The target is the bacterial DNA relaxase MbeA, or possibly one domain of it: MIVKIHSRGAGSGSGPVDYLLGKDRQRSDARVLRGDAERTRELIDGCDFARAYTSGVLSFQEADIAEPEKARLMDEWEQTLMTGLDKDQYACLWVEHQDKGRLELNFVIPNIELQSGKRLQPYFDRADRPRVNAWQTLTNDRLGAIRDRIPPPAYAGQ

The starting binder is a nanobody, numbered sequentially along its chain: QVQLQQSGGGLVQAGGSLRLSCAASGRTTSGYVNGWFRQAPGKEREFVGGIILVLDRTTYADSVRGRFTISRDDAKATVYLQMNSLKPEDTAVYYCATGKFSDWRNRGRGKNIWGQGTQVTVSS

Predicted structure:
């Protein structure tokens, strides 16, 4: 699994939302996992900032993973990225793509702190990259351990 | 060309109640936030309360919390300010505004669209 945070984030909310789901919301192999597409678009359009949103992807080599694991990854990523915020202080749209035979978990966050109405900056590369890299490493170790959890049948006393 | 039409003000005795209305007129949607402000004679305009429309989420100034309630009717494109337990200190011209998030608590700066104002007078 690889985390990528996109350098883009300017423009209207229709840009990222229409890309992820299609203009008519009928993009093949796309599924909303969390959040609301129209609410996310409206929150982005409500921002009066040069960078109105933050977006990225959790990219997998696997074609799919278990639904409980998707839920866990989304929770852990939000806690890693929005450290110190309550869930009612931000909005996060999650959209699954599977169109290239690989799982992608895409996220879009309006750059607004919902309690104060002030600008939110979920990611600043110089400050936040070490934390994101650590989470990615730990997550990959856990995903590898889950795959390898069934022990060899020959020896139980190790 | 969104215009905000205000109504519901007037004279009331202390301890009384009023309900102010702020209706979007014309063809456009209201903004992303709706705010209520007030200005007493000789004072600066102050924030009273507001709502993030897409979330139905309200916030209030400390001076009115527990006495004032913001509500809405989307079918009428209208936001309400219910004012209970009114005090003489609540006497002011009340303004509604709509706009973007950047100045939602701002005292009228930025690109907000403003209503015409409604006089509220609370007698002792």
């Amino acid at each position: 699994m690889i985390v990528k945070i996109h350098s883009r984030g300017a423009g209207s909310g229709s840009g990222p939302v229409d890309y992820l789901l299609g203009k008519d919301r009928q993009r093949s192999d796309a599924r909303v996992l969390r959040g609301d597409a129209e609410r996310t678009r409206e929150l982005i359009d409500g921002c009066d900032f040069a960078r109105a949103y933050t977006s990225g992807v959790l990219s997998f080599q696997e074609a799919d993973i278990a639904e409980p694991e998707k839920a866990r990854l989304m929770d852990e990523w939000e806690q890693t990225l929005m450290t110190g915020l309550d869930k009612d202080q931000y909005a996060c749209l999650w959209v699954e793509h599977q169109d290239k035979g690989r799982l992608e978990l895409n996220f879009v966050i309006p750059n607004i702190e919902l309690q104060s109405g002030k600008r939110l900056q979920p990611y600043f590369d110089r400050a936040d990259r070490p934390r994101v890299n650590a989470w990615q490493t730990l997550t990959n170790d856990r995903l590898g351990a889950i795959r390898d959890r069934i022990p060899p049948p020959a020896y139980a006393g190790q | 060309q969104v215009q905000l039409q205000q109504s519901g003000g007037g004279l009331v005795q202390a301890g009384g109640s009023l309900r102010l209305s702020c209706a979007a007129s014309g063809r456009t949607t209201s903004g992303y936030v709706n705010g209520w402000f007030r200005q007493a004679p000789g004072k600066e305009r102050e924030f009273v309360g507001g709502i993030i429309l897409v979330l139905d989420r309200t916030t209030y100034a400390d001076s009115v919390r527990g006495r004032f309630t913001i509500s809405r009717d989307d079918a009428k494109a209208t936001v309400y300010l219910q004012m209970n337990s009114l005090k003489p200190e609540d006497t002011a011209v009340y303004y509604c505004a709509t706009g973007k998030f950047s100045d939602w608590r701002n005292r009228g700066r930025g690109k907000n669209i403003w209503g015409q104002g409604t006089q509220v007078t609370v007698s002792s």

The site spans a helical stretch of the target from R39 to G46, the adjoining loop at C47 to F49, a second loop around L114, and D88. The nanobody meets it with all three binding loops, CDR1, CDR2 and CDR3. Every structure and binding outcome here comes from a model, and none has been measured.

## Design 1: Y32K/R57S

In the binder, Y32 of CDR1 rests against target E42, D45 and G46, while R57 of CDR2 hydrogen-bonds to the backbone of target D88. What does Y32K/R57S do to affinity?

Prediction: It reduces it greatly, and the model finds no reliable binding arrangement. Lysine might seem suited to these acidic neighbours, but the pair removes both a ring and a hydrogen-bonding side chain, and their effects cannot be separated.

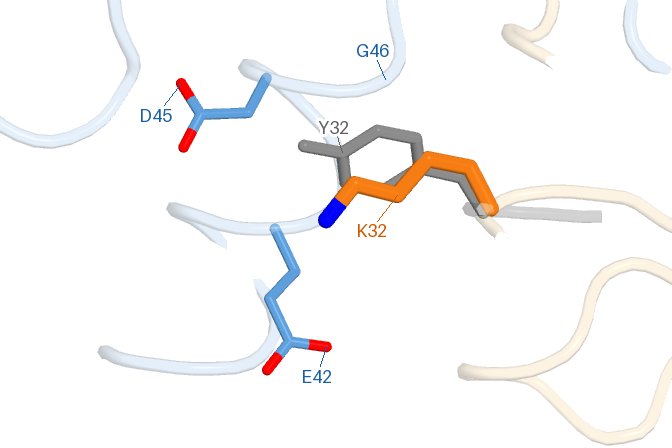
Y32K near E42, D45 and G46, with the old side chain gray, the new one orange and target residues blue. Dashes in these pictures mark polar contacts in a single prediction; some don't hold up in repeat predictions, and the text doesn't count them.

## Design 2: Y32S/L55F

Binder L55 in CDR2 lies against target L43 and L114, and Y32 against the helix. Does Y32S/L55F loosen the hold?

Prediction: Yes, severely, and no convincing complex emerges. Phenylalanine may crowd the target's leucines, though the serine could also contribute.

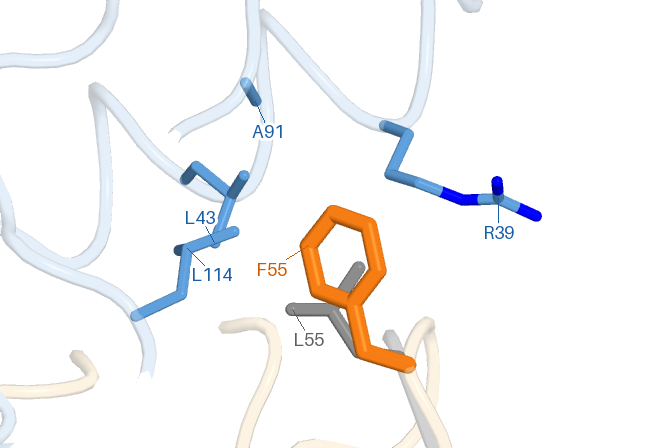
L55F with target R39, L43, A91 and L114.

## Design 3: N106R

Binder N106 in CDR3 has no lasting contact with the target. Would N106R bind any differently from the starting design?

Prediction: Yes, more weakly, with an uncertain placement. The contacts do not explain why.

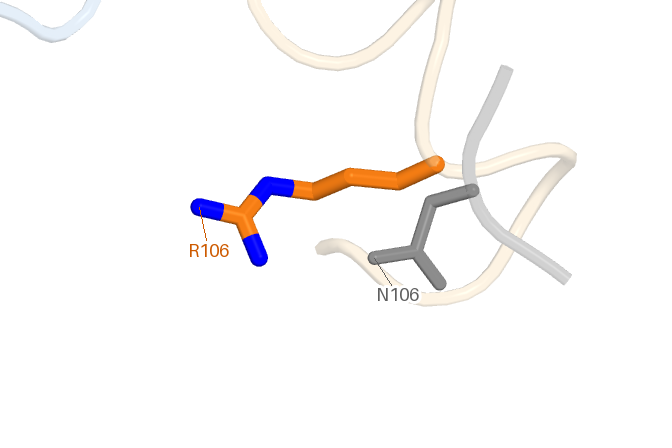
N106R, with no target residue near enough to draw.

## Design 4: F101I

Binder F101 in CDR3 touches target L43, G46, C47 and I112, and makes a backbone-to-backbone hydrogen bond with G46. How does F101I affect affinity?

Prediction: It raises it, and F101I becomes the current lead. Isoleucine keeps all those contacts except C47. Binder S102 now meets F49 and K111 forms a salt bridge with D48, while I52 leaves L114 and K100 leaves D48. A smaller hydrophobic side chain probably lets CDR3 settle more comfortably.

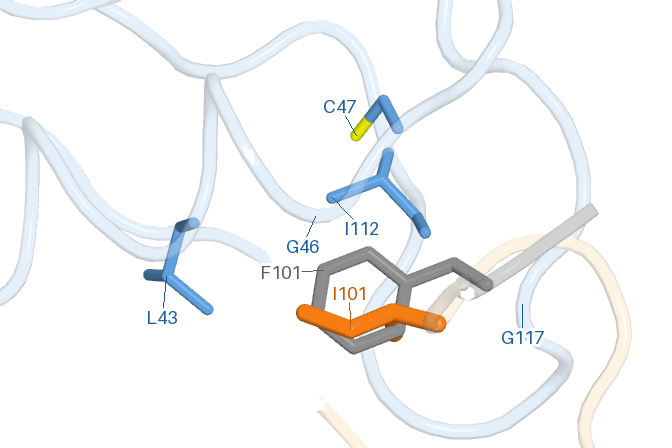
F101I among target L43, G46, C47, I112 and G117.

## Design 5: Y32F/V54Y

In the current lead, Y32 contacts target D45 and G46, and V54 of CDR2 sits against R39, E42 and L43. Does Y32F/V54Y weaken the grip?

Prediction: Yes, by a wide margin, leaving no dependable pose. Y32F removes only a hydroxyl, so the bulk added at 54 is the likelier cause, though neither is tested alone.

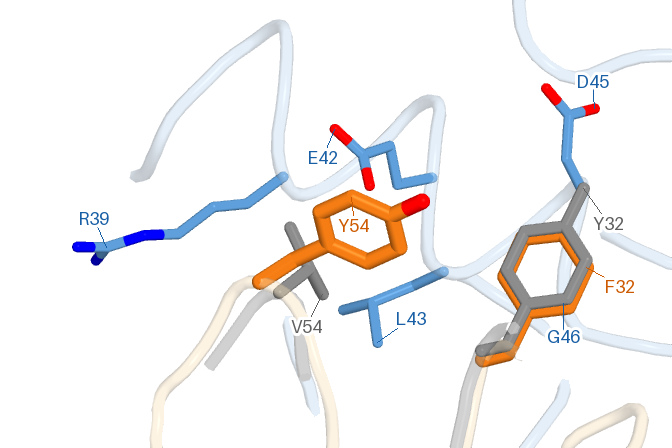
Y32F/V54Y laid onto the earlier pose, beside target R39, E42, L43, D45 and G46.

## Design 6: I101D/R105I

Binder I101 nestles against target L43, G46 and I112, while R105 in CDR3 hydrogen-bonds to the backbone of Q115. Would I101D/R105I change binding?

Prediction: Yes, it is far weaker, and the model cannot place the binder with confidence. Burying a charged aspartate among hydrophobic residues is usually costly, although R105I may share the blame.

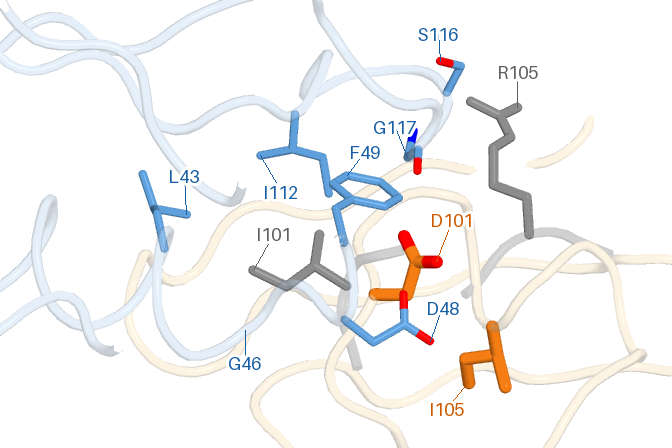
I101D/R105I laid onto the earlier pose, near target L43, G46, D48, I112 and S116.

## Design 7: S102H/K111G

In CDR3, S102 touches target F49 and K111 pairs with target D48. What happens to affinity with S102H/K111G?

Prediction: It falls sharply, and no trustworthy complex forms. Histidine may be too large here, while glycine gives up the salt bridge and could loosen the loop.

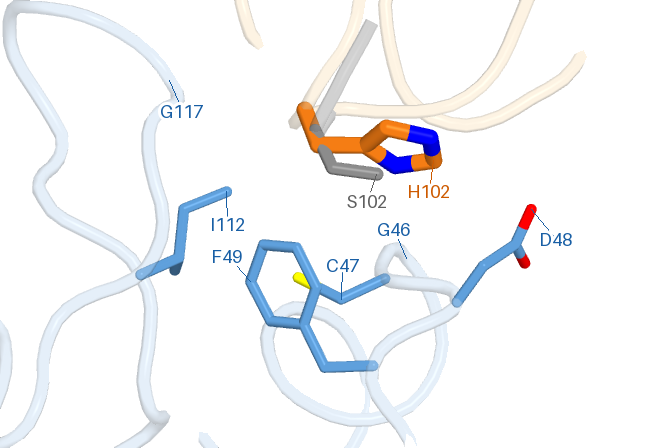
S102H near target G46, C47, D48 and F49.

## Design 8: S102T/R105T

Binder S102 still lies against target F49, and R105 bonds to the Q115 backbone. Does S102T/R105T reduce the hold?

Prediction: Yes, greatly, with the binder's position unresolved. Threonine's extra methyl may crowd position 102, or its short side chain may serve poorly at 105.

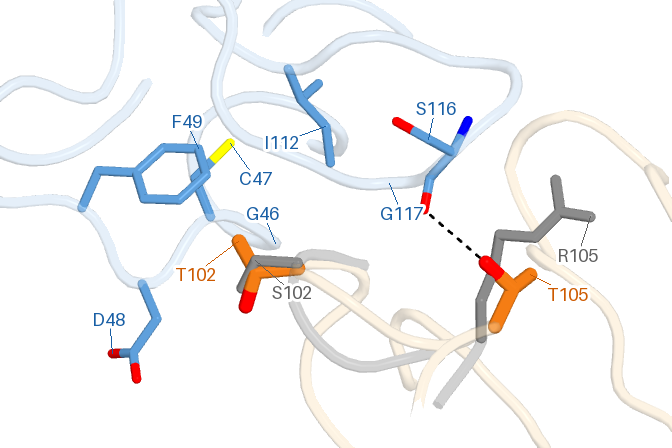
S102T/R105T with target G46, D48, F49, S116 and G117.

## Design 9: W104F

Binder W104 in CDR3 leans on target S116. Would W104F bind differently from the current lead?

Prediction: Yes, more weakly, and without a reliable pose. The smaller ring may support this version of the loop less well, but the contacts offer little explanation.

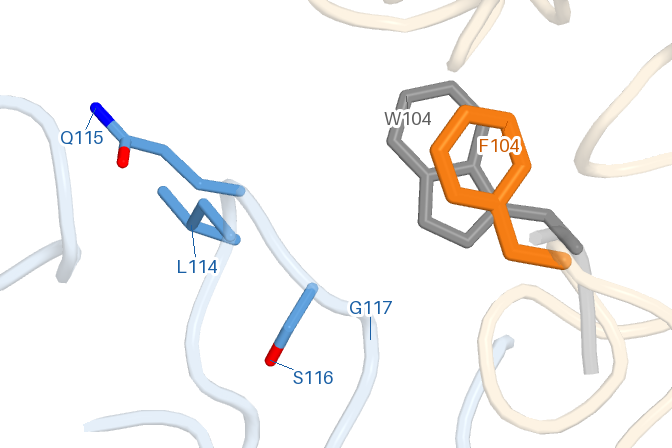
W104F beside target L114, Q115, S116 and G117.

## Design 10: Y32N

Binder Y32 covers target D45 and G46. What does Y32N alone do to affinity?

Prediction: It leaves it about the same, so the current lead stays. Asparagine makes no steady contact. Binder K100 loses a hydrogen bond to the D45 backbone and I101 loses its packing on G46, but S102 gains a backbone hydrogen bond with G46. The ring seems dispensable here, which cautions against blaming its loss for earlier results.

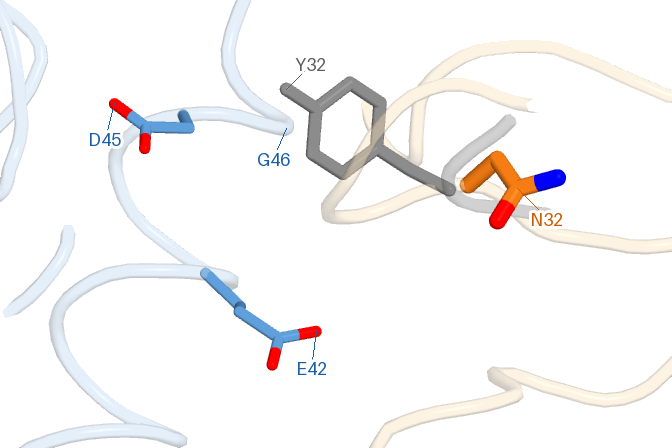
Y32N near target E42, D45 and G46.

## Design 11: R105L

Binder R105 donates a hydrogen bond to the backbone of target Q115. Does R105L loosen the hold?

Prediction: No, the hold becomes firmer, and F101I/R105L is now the current lead. Leucine settles against L114 and G117. Binder S30 gains hydrogen bonds to R41 and D45, while Y32 leaves D45 and G46, and R57 loses its bond to D88. Hydrophobic packing may suit this target loop better than an exposed hydrogen bond. Isoleucine and threonine at 105 came with other substitutions, so their own effects remain unknown.

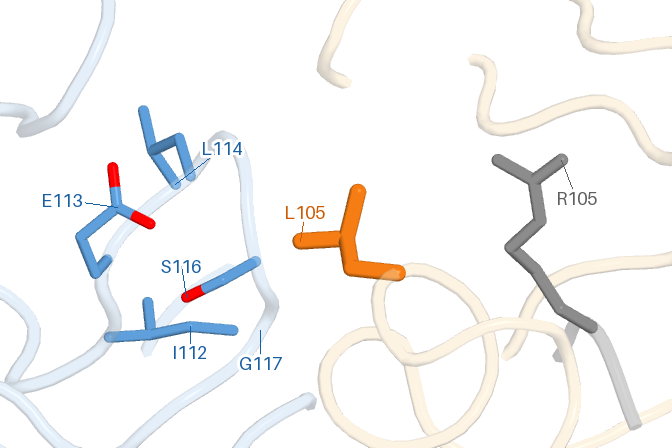
R105L, with the old binder laid onto the new pose, near target I112, L114, S116 and G117.

## Design 12: I101V

Binder I101 now touches target L43 and G46, keeping its backbone bond with G46. Would I101V bind any differently?

Prediction: Yes, far more weakly. Valine retains G46 and meets I112, but no longer reaches L43. Binder S30 lets go of D45, while L55 gains R39 and L105 gains S116. Valine, one carbon shorter, probably underfills a space that isoleucine fits.

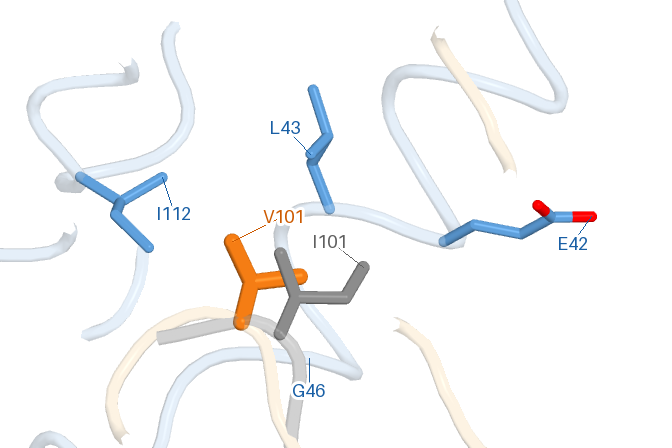
I101V with target E42, L43, G46 and I112.

## Design 13: S30Y

Binder S30 in CDR1 hydrogen-bonds to target R41 and D45. How does S30Y affect affinity?

Prediction: It lowers it steeply. Tyrosine finds no lasting partner. Binder Y32 returns to D45 and G46, but L55 leaves L114, S102 loses its bond to the G46 backbone, and D103 sits near the like-charged D48. The cost may come from this wider shift more than from serine's lost bonds.

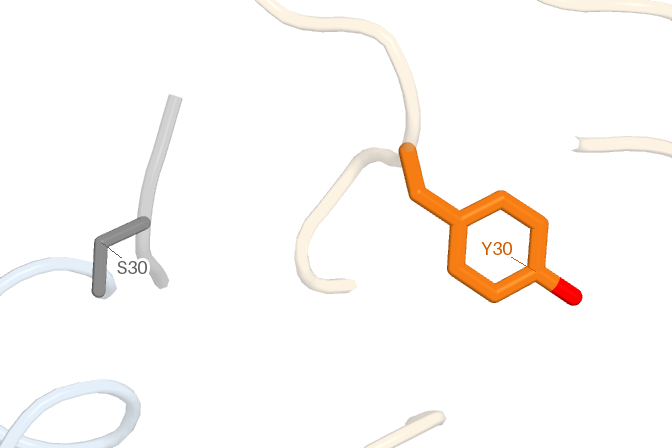
S30Y, with the old binder laid onto the new pose and no target residue close enough to draw.

## Design 14: G31S/I101L

Binder G31 in CDR1 only grazes target E42, D45 and G46, while I101 rests on L43 and G46. Does G31S/I101L weaken the grip?

Prediction: Yes, and the binder takes a different pose. S31 hydrogen-bonds to the backbone of L114, and L101 lies against that same target residue, giving up G46. Either leucine's different branching or the loss of glycine's flexibility could be responsible.

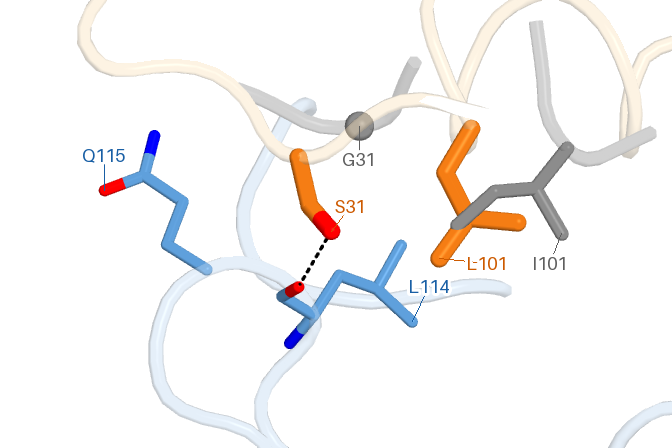
G31S/I101L, with the old binder laid onto the new pose, near target L114 and Q115.

## Design 15: D103N/W104V

In CDR3, D103 sits close to target D48, both negatively charged, and W104 no longer has a steady contact. Would D103N/W104V bind differently from the current lead?

Prediction: Yes, far more strongly, and both substitutions are kept. N103 just brushes D48, and V104 has no steady partner. Binder Y32 regains D45 and G46, and I52 regains L114, while S30 releases R41 and D45. Relief of charge repulsion is a plausible reason, but the smaller residue at 104 may also help, and neither is tested alone.

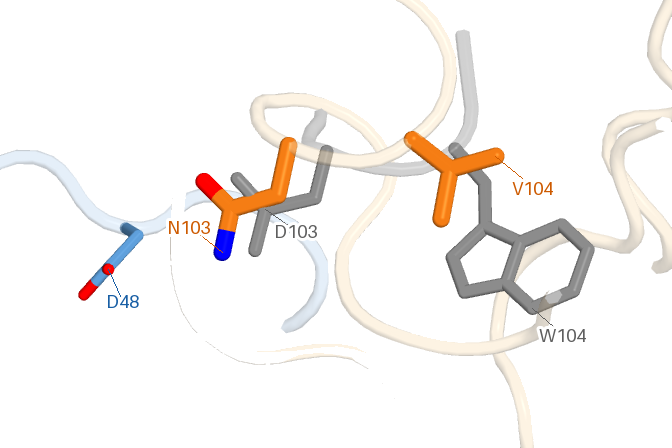
D103N/W104V beside target D48.

## What this target wants

The best design is F101I/D103N/W104V/R105L, with a confidently modelled interface and far stronger predicted binding than the start: QVQLQQSGGGLVQAGGSLRLSCAASGRTTSGYVNGWFRQAPGKEREFVGGIILVLDRTTYADSVRGRFTISRDDAKATVYLQMNSLKPEDTAVYYCATGKISNVLNRGRGKNIWGQGTQVTVSS

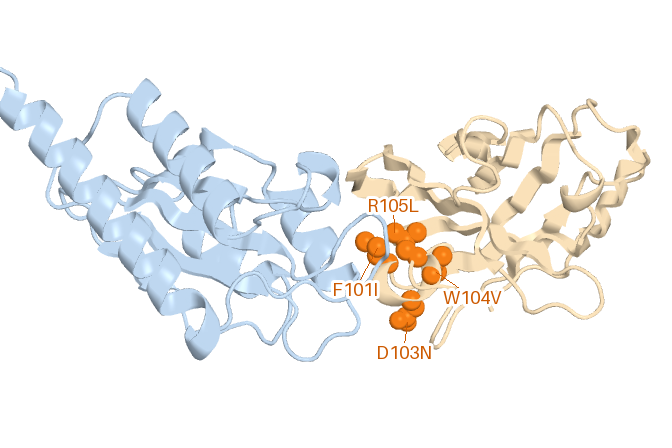
The final complex, with the target pale blue, the binder pale orange and side chains that differ from the start as orange spheres.

The predictions favor a CDR3 laid closely along the end of the target's helix. Binder I101 and S102 pair their backbones with target G46, K100 bonds to the D45 backbone, and N106 pairs with the S116 backbone. Position 101 needs a well-fitted hydrophobic side chain against L43 and I112, with isoleucine ahead of both phenylalanine and valine. Small serine appears to suit 102, beside C47 and F49.

In CDR2, the aliphatic I52, V54 and L55 together cover target R39, E42, L43 and L114, while R57 reaches D88. In CDR1, Y32 rests on D45 and G46, though asparagine is tolerated there in an earlier lead. The predictions also favor neutral N103 together with V104, and leucine over arginine at 105, although L105 has no steady contact in the final complex.

They argue against tyrosine at 30, valine at 101 and arginine at 106. On the less certain evidence of paired substitutions, they also discourage bulkier residues at 54, 55 and 102, a charge at 101, and an acidic side chain facing target D48.